# Fitting a minibinder to a Persephonella OmpH family protein

The binder covers a helical surface on an OmpH family outer membrane protein from Persephonella, where nonpolar side chains lie among lysines and glutamates.

Target sequence: MRRLFFMFTFLIIFTGVSYGQNVAYLDIQKVMNMSKEGLKYKEEIKEKIRYYEEKVKELENKIAEIEKQLESPVLSEEGRKKKSEEKRKLERELSRIEQEANEELSKMKAEAEQKLVKKIIEVVKDYSEKNNIDLVFIGGMYSGVLYASPKIDITDEIIKRMGEGEK

Starting binder, 72 residues: MDFEKMLSGLSREDLENLLIVLENGKDPQFMASSTPEEVAEAAIAGDNDFRPSLTFAQSMQMKRAARKLLRR

Every structure and outcome here comes from computation, not measurement. Each step mutates the baseline, the best design so far.

## 1. A45F

Binder Ala45, in helix 3, rests against target Met141. Does A45F gain or lose affinity?

Neither: predicted affinity is about unchanged, and the baseline stays. The phenylalanine finds no lasting partner, so its extra nonpolar surface seems to go unused.

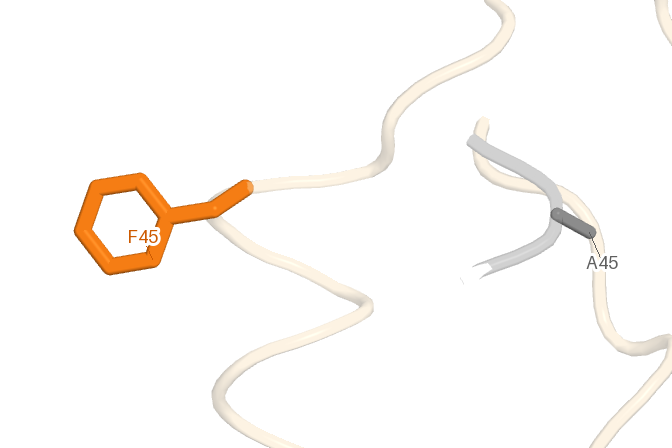
A45F, with the old side chain gray and the new one orange; target residues, blue in close-ups, are too distant to appear. These views use one predicted model apiece and draw its polar contacts as dashes; the description keeps to bonds found in a majority of the models.

## 2. A57D/R64K

In binder helix 4, Ala57 touches target Glu98 and has a backbone hydrogen bond with target Asn102, while Arg64 forms salt bridges with target Glu60 and Glu98. Does A57D/R64K improve binding?

No, predicted binding is worse, and no reliable placement emerges. Aspartate may repel target Glu98, or lysine may span the two glutamates less well.

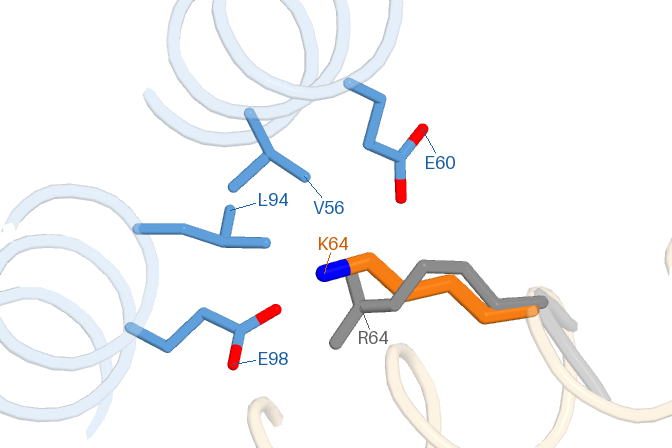
R64K, overlaid on the earlier pose, with target Val56, Glu60, Leu94 and Glu98.

## 3. I44K

Binder Ile44, in helix 3, has no steady target contact. Does I44K enhance affinity over the baseline?

Yes, predicted affinity is enhanced, and I44K is carried forward. The lysine has no steady partner either, so contacts do not explain the gain.

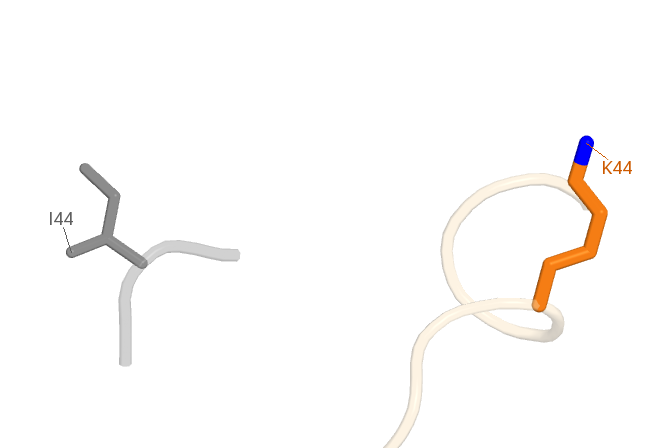
I44K, with the old binder overlaid on the new pose and no target residue nearby.

## 4. F56I

Binder Phe56, in helix 4, nestles among target Tyr52, Glu53, Val56, Glu98, Ala101 and Leu105, with a backbone hydrogen bond to Asn102. Is affinity gained or lost with F56I?

Much is lost in the prediction, and the binder's position becomes uncertain. A shorter, branched side chain probably cannot fill the ring's space.

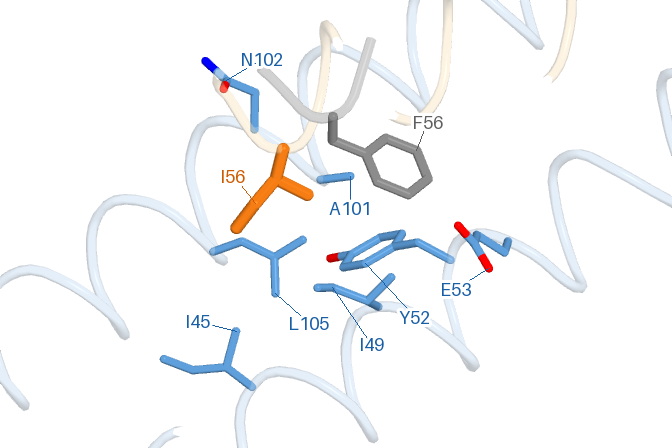
F56I among target Tyr52, Glu53, Ala101, Asn102 and Leu105.

## 5. F56V/Q61K

Binder Phe56 fills that same pocket, while Gln61, further along the helix, only grazes target Glu98. Does F56V/Q61K bind better?

No, it is predicted to bind far worse, with no dependable pose. Valine is plausibly too small, echoing step 4, though the lysine may contribute.

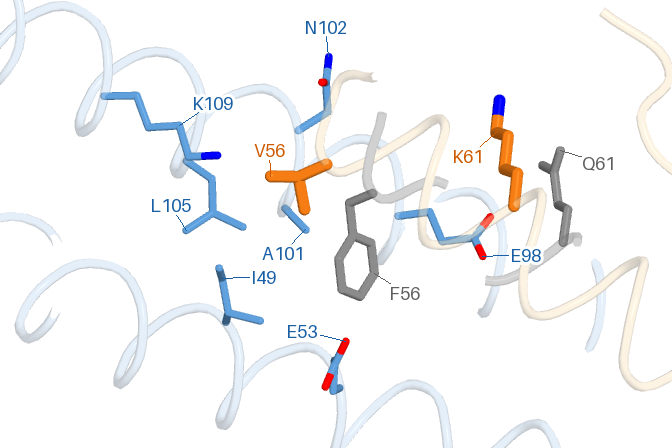
F56V/Q61K with target Glu53, Glu98, Ala101, Asn102 and Leu105.

## 6. N48L/D49S

In a binder loop, Asn48 brushes target Gln29 and Asn33, and its neighbor Asp49 lies against target Lys42. Does N48L/D49S show enhanced affinity?

No, computed affinity is comparable, and the pair is not kept. The leucine meets target Ile45 and Lys46, the serine grazes target Lys109, and binder Asp47 gains a salt bridge with target Lys42. These contacts may merely replace those lost.

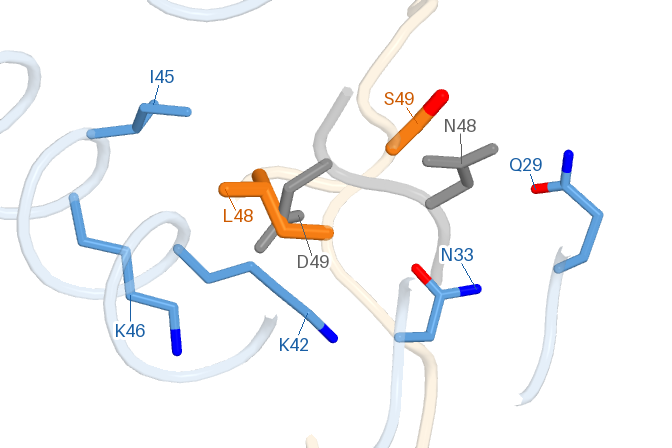
N48L/D49S with target Gln29, Asn33, Lys42, Ile45 and Lys46.

## 7. N48L/D49T

N48L/D49T replaces the same binder residues, beside target Gln29, Asn33 and Lys42. Does affinity rise or fall?

Neither: modelled affinity stays about level, and the baseline holds. The threonine touches target Lys42 and Ile45, the leucine has no stable contact, and binder Asp47 again pairs with target Lys42. The binder's Asp49 appears dispensable.

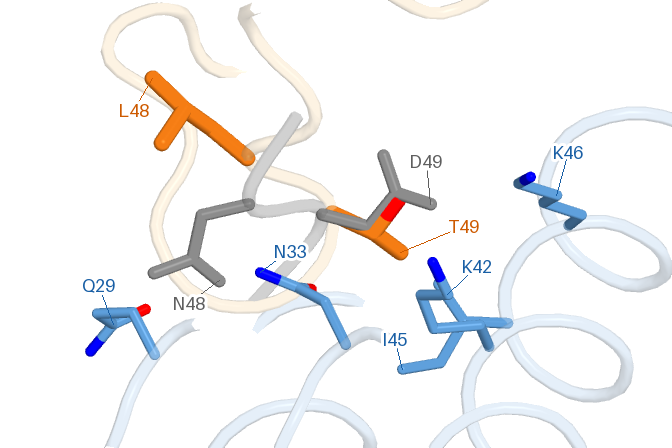
N48L/D49T beside target Gln29, Asn33, Lys42, Ile45 and Lys46.

## 8. D49V/F56Y

Binder Asp49 leans on target Lys42, and binder Phe56 sits between target Tyr52 and Leu105. Does D49V/F56Y strengthen binding?

No, predicted binding is far weaker, and the binder cannot be placed with confidence. Tyrosine's hydroxyl may suit the pocket poorly, but this step cannot separate the mutations.

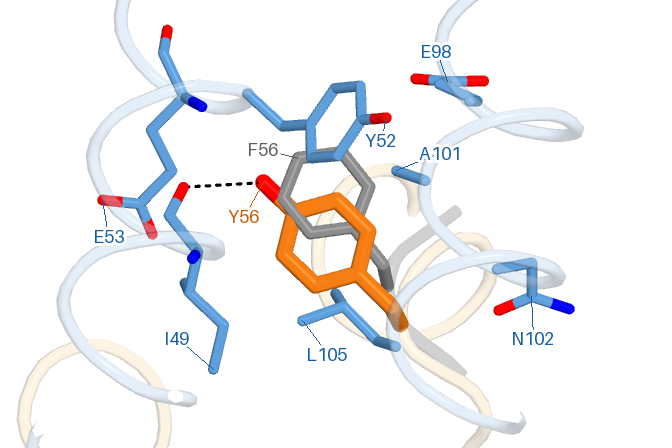
F56Y with target Ile49, Tyr52, Glu53, Ala101 and Leu105.

## 9. F50Y/A57N

Binder Phe50 reaches from a loop into a second pocket, formed by target Met32, Tyr41, Lys42, Ile45, Ala112 and Leu116. Binder Ala57 adjoins target Glu98 and Asn102. Is affinity enhanced by F50Y/A57N?

No, expected affinity is greatly diminished, with no trustworthy pose. A hydroxyl in a largely nonpolar pocket could be costly, as could crowding by the asparagine.

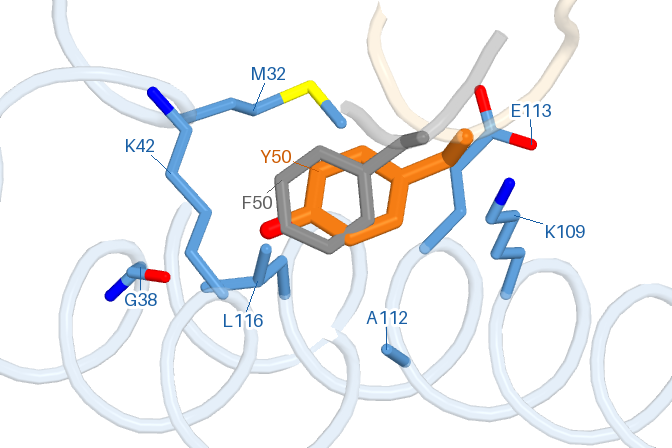
F50Y with target Met32, Lys42, Ala112 and Leu116.

## 10. D49P/R64Q

Binder Asp49 touches target Lys42, and binder Arg64 bridges target Glu60 and Glu98. Does D49P/R64Q gain or lose affinity?

It loses predicted affinity, and its placement is unresolved. Neutral glutamine cannot form salt bridges and proline may strain the loop, so either could be responsible.

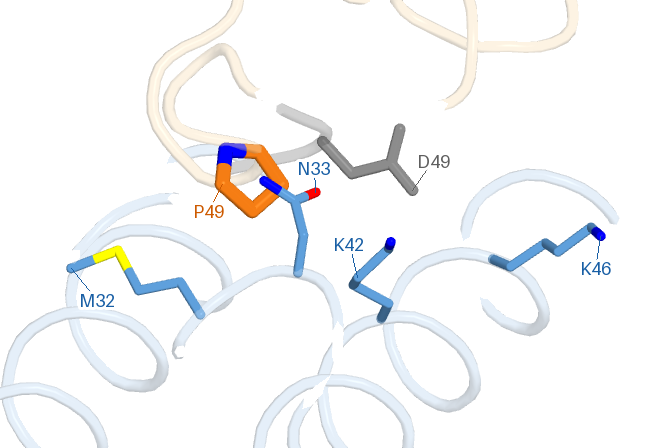
D49P with target Met32, Asn33, Lys42 and Lys46.

## 11. N48P/P52Y

Binder Asn48 lightly touches target Gln29 and Asn33, and binder Pro52, also in the loop, rests on target Lys109. Does N48P/P52Y bind better?

Yes, predicted binding rises sharply, and this becomes the baseline. Neither new residue holds a steady target contact, but the binder shifts. Its Lys26 and Asp27 form salt bridges with target Glu53 and Lys42, respectively. Binder Phe50 leaves target Met32, Tyr41 and Lys42, and binder Phe30 now occupies that pocket.

The mutations may reshape the loop to favor this arrangement, though neither can be credited alone.

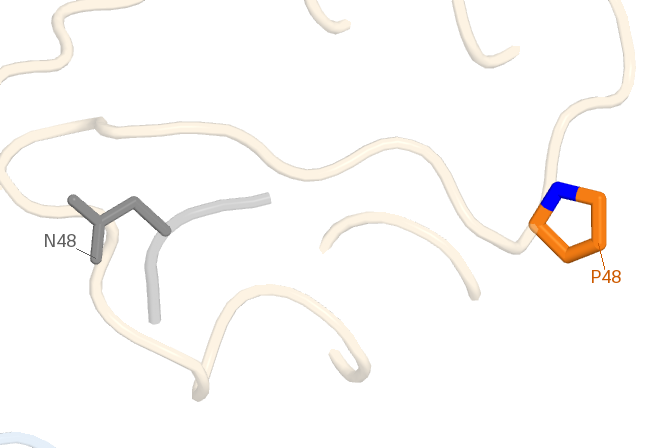
N48P, with the old binder overlaid on the new pose and no target residue in range.

## 12. L10F

Binder Leu10 lies in a loop with no lasting target contact. Does L10F enhance affinity over the baseline?

No, computed affinity is much diminished. The phenylalanine also lacks a partner, yet the pose shifts: binder Phe50 returns to the pocket, and binder Lys26 and Asp27 lose their salt bridges. The bulkier residue may act through the binder's own packing.

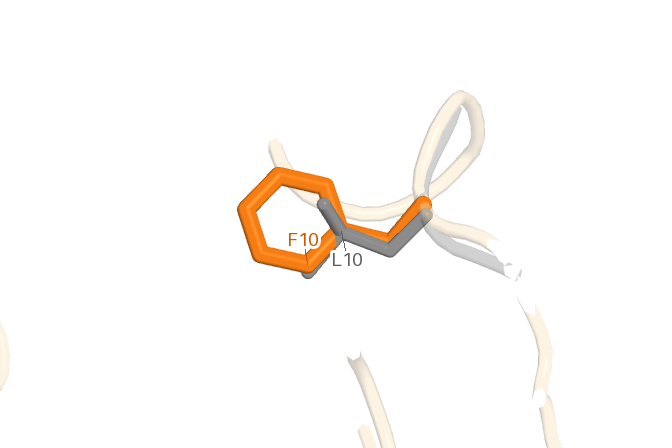
L10F, with no target residue close enough to draw.

## 13. Q58E

Binder Gln58, in helix 4, makes no persistent contact with the target. Is affinity gained or lost with Q58E?

A large loss is predicted. The glutamate has no steady partner, but the binder moves. Its Phe50 regains target Met32 and Lys42, its Asp47 pairs with target Lys46, and its Lys26 and Asp27 salt bridges disappear. Contacts do not reveal why the added charge moves it.

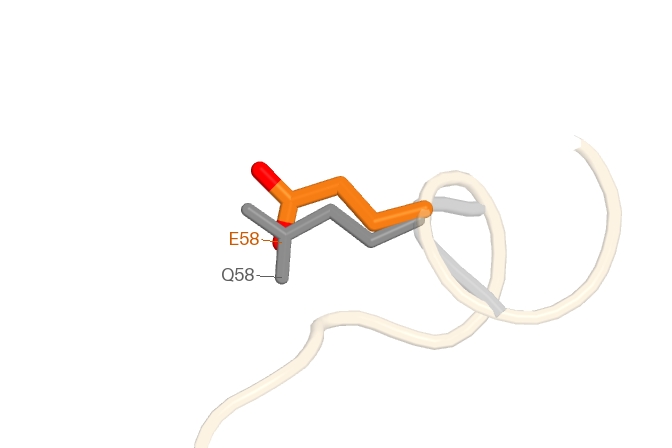
Q58E, with no target residue nearby.

## 14. R64Y

Binder Arg64 lies against target Glu60 and Leu94 and forms salt bridges with target Glu60 and Glu98. Does R64Y improve binding?

No, modelled binding is worse. Tyrosine still touches target Glu60, and binder Ala57 picks up target Glu98, but both salt bridges are gone. This acidic patch probably prefers a positive charge.

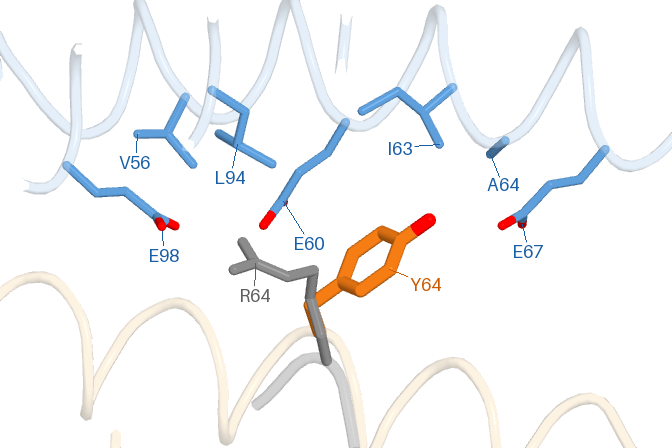
R64Y with target Val56, Glu60, Leu94 and Glu98.

## 15. F30H/A57Y

From its loop, binder Phe30 contacts target residues including Met32, Tyr41, Ile45, Ala112 and Leu116, with a backbone hydrogen bond to Asn33. Binder Ala57 has one to target Asn102. Does F30H/A57Y show enhanced affinity?

No, predicted affinity is sharply diminished. The tyrosine keeps the backbone bond, but the histidine only skims target Asn33 and Lys109, and binder Glu23 nears the like-charged target Glu53. Lost pocket packing is a likely cause, although the tyrosine may share the blame.

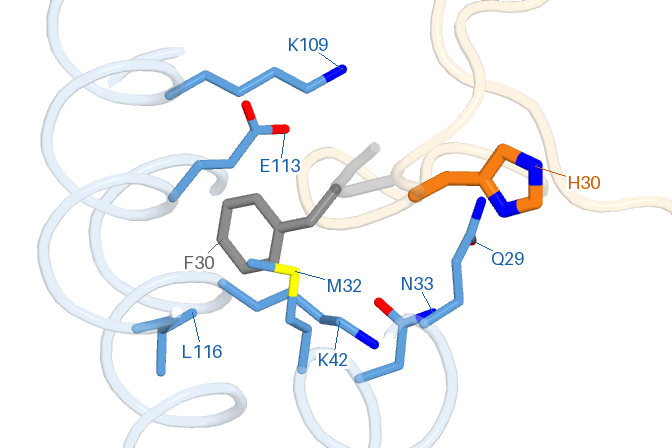
F30H with target Met32, Asn33, Lys42, Lys109 and Leu116.

## 16. F30S

F30S changes only binder Phe30, in the pocket by target Met32 and Leu116. Does affinity rise or fall?

It falls steeply in the prediction. Serine makes no stable contact, and the backbone bonds from binder Pro28 and Gln29 to target Lys42 and Lys109 vanish. Binder Gln29 instead meets target Gly38 and Lys42. The ring seems to anchor the surrounding loop.

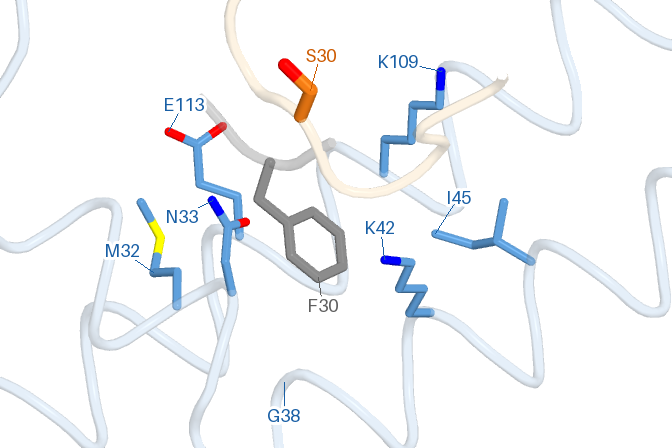
F30S with target Met32, Asn33, Gly38, Lys42 and Ile45.

## 17. F56Y

Binder Phe56 still sits among target Tyr52, Glu53, Val56, Glu98, Ala101 and Leu105. Does F56Y alone improve binding?

No, predicted binding is far worse. Tyrosine retains only target Ala101, Leu105 and the backbone bond to Asn102. Binder Met60 loses target Glu53 and Val56, and binder Gln61 loses its hydrogen bond to target Glu98. The hydroxyl probably unseats helix 4.

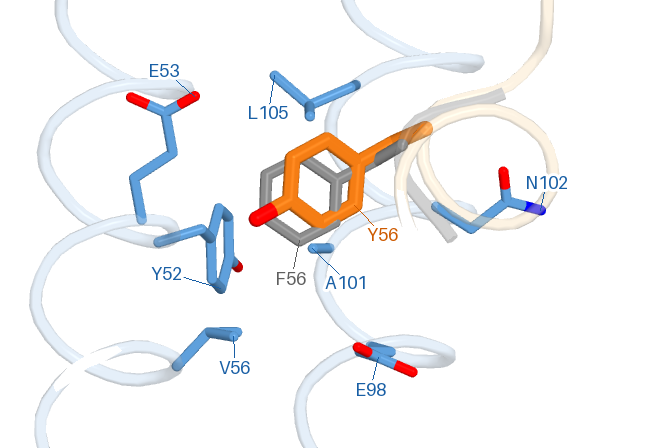
F56Y with target Tyr52, Glu53, Val56, Glu98, Ala101, Asn102 and Leu105.

## What does this target want?

The best design comes from step 11, carries I44K/N48P/P52Y, and is predicted to bind far better than the start, with a confidently modelled interface.

Final sequence: MDFEKMLSGLSREDLENLLIVLENGKDPQFMASSTPEEVAEAAKAGDPDFRYSLTFAQSMQMKRAARKLLRR

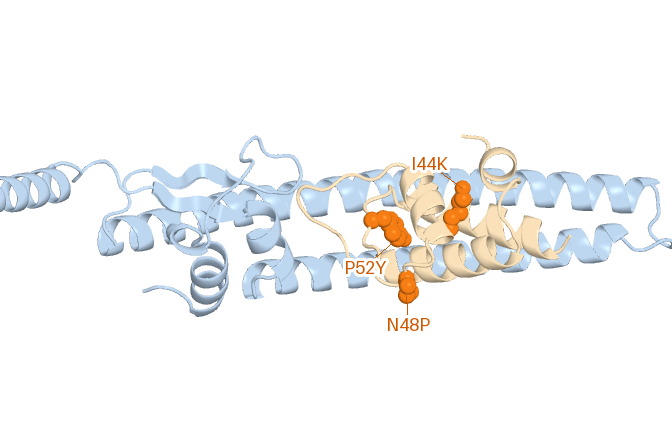
The final complex, with the target pale blue, the binder pale orange and the I44K/N48P/P52Y side chains as orange spheres.

The predictions favor two phenylalanine anchors: binder Phe30 in the pocket around target Met32, Tyr41 and Leu116, and binder Phe56 between target Tyr52 and Leu105. Complementary charges surround them. Binder Lys26, Lys63, Arg64 and Arg67 face the acidic patch of target Glu53, Glu60 and Glu98, while binder Asp27 pairs with target Lys42.

They also favor keeping binder Lys44, the Pro48 and Tyr52 pair, Leu10 and Gln58, although none steadily touches the target. In the binder, they argue against a small polar residue at position 30, a smaller branched side chain or an added hydroxyl at 56, and loss of the positive charge at 64.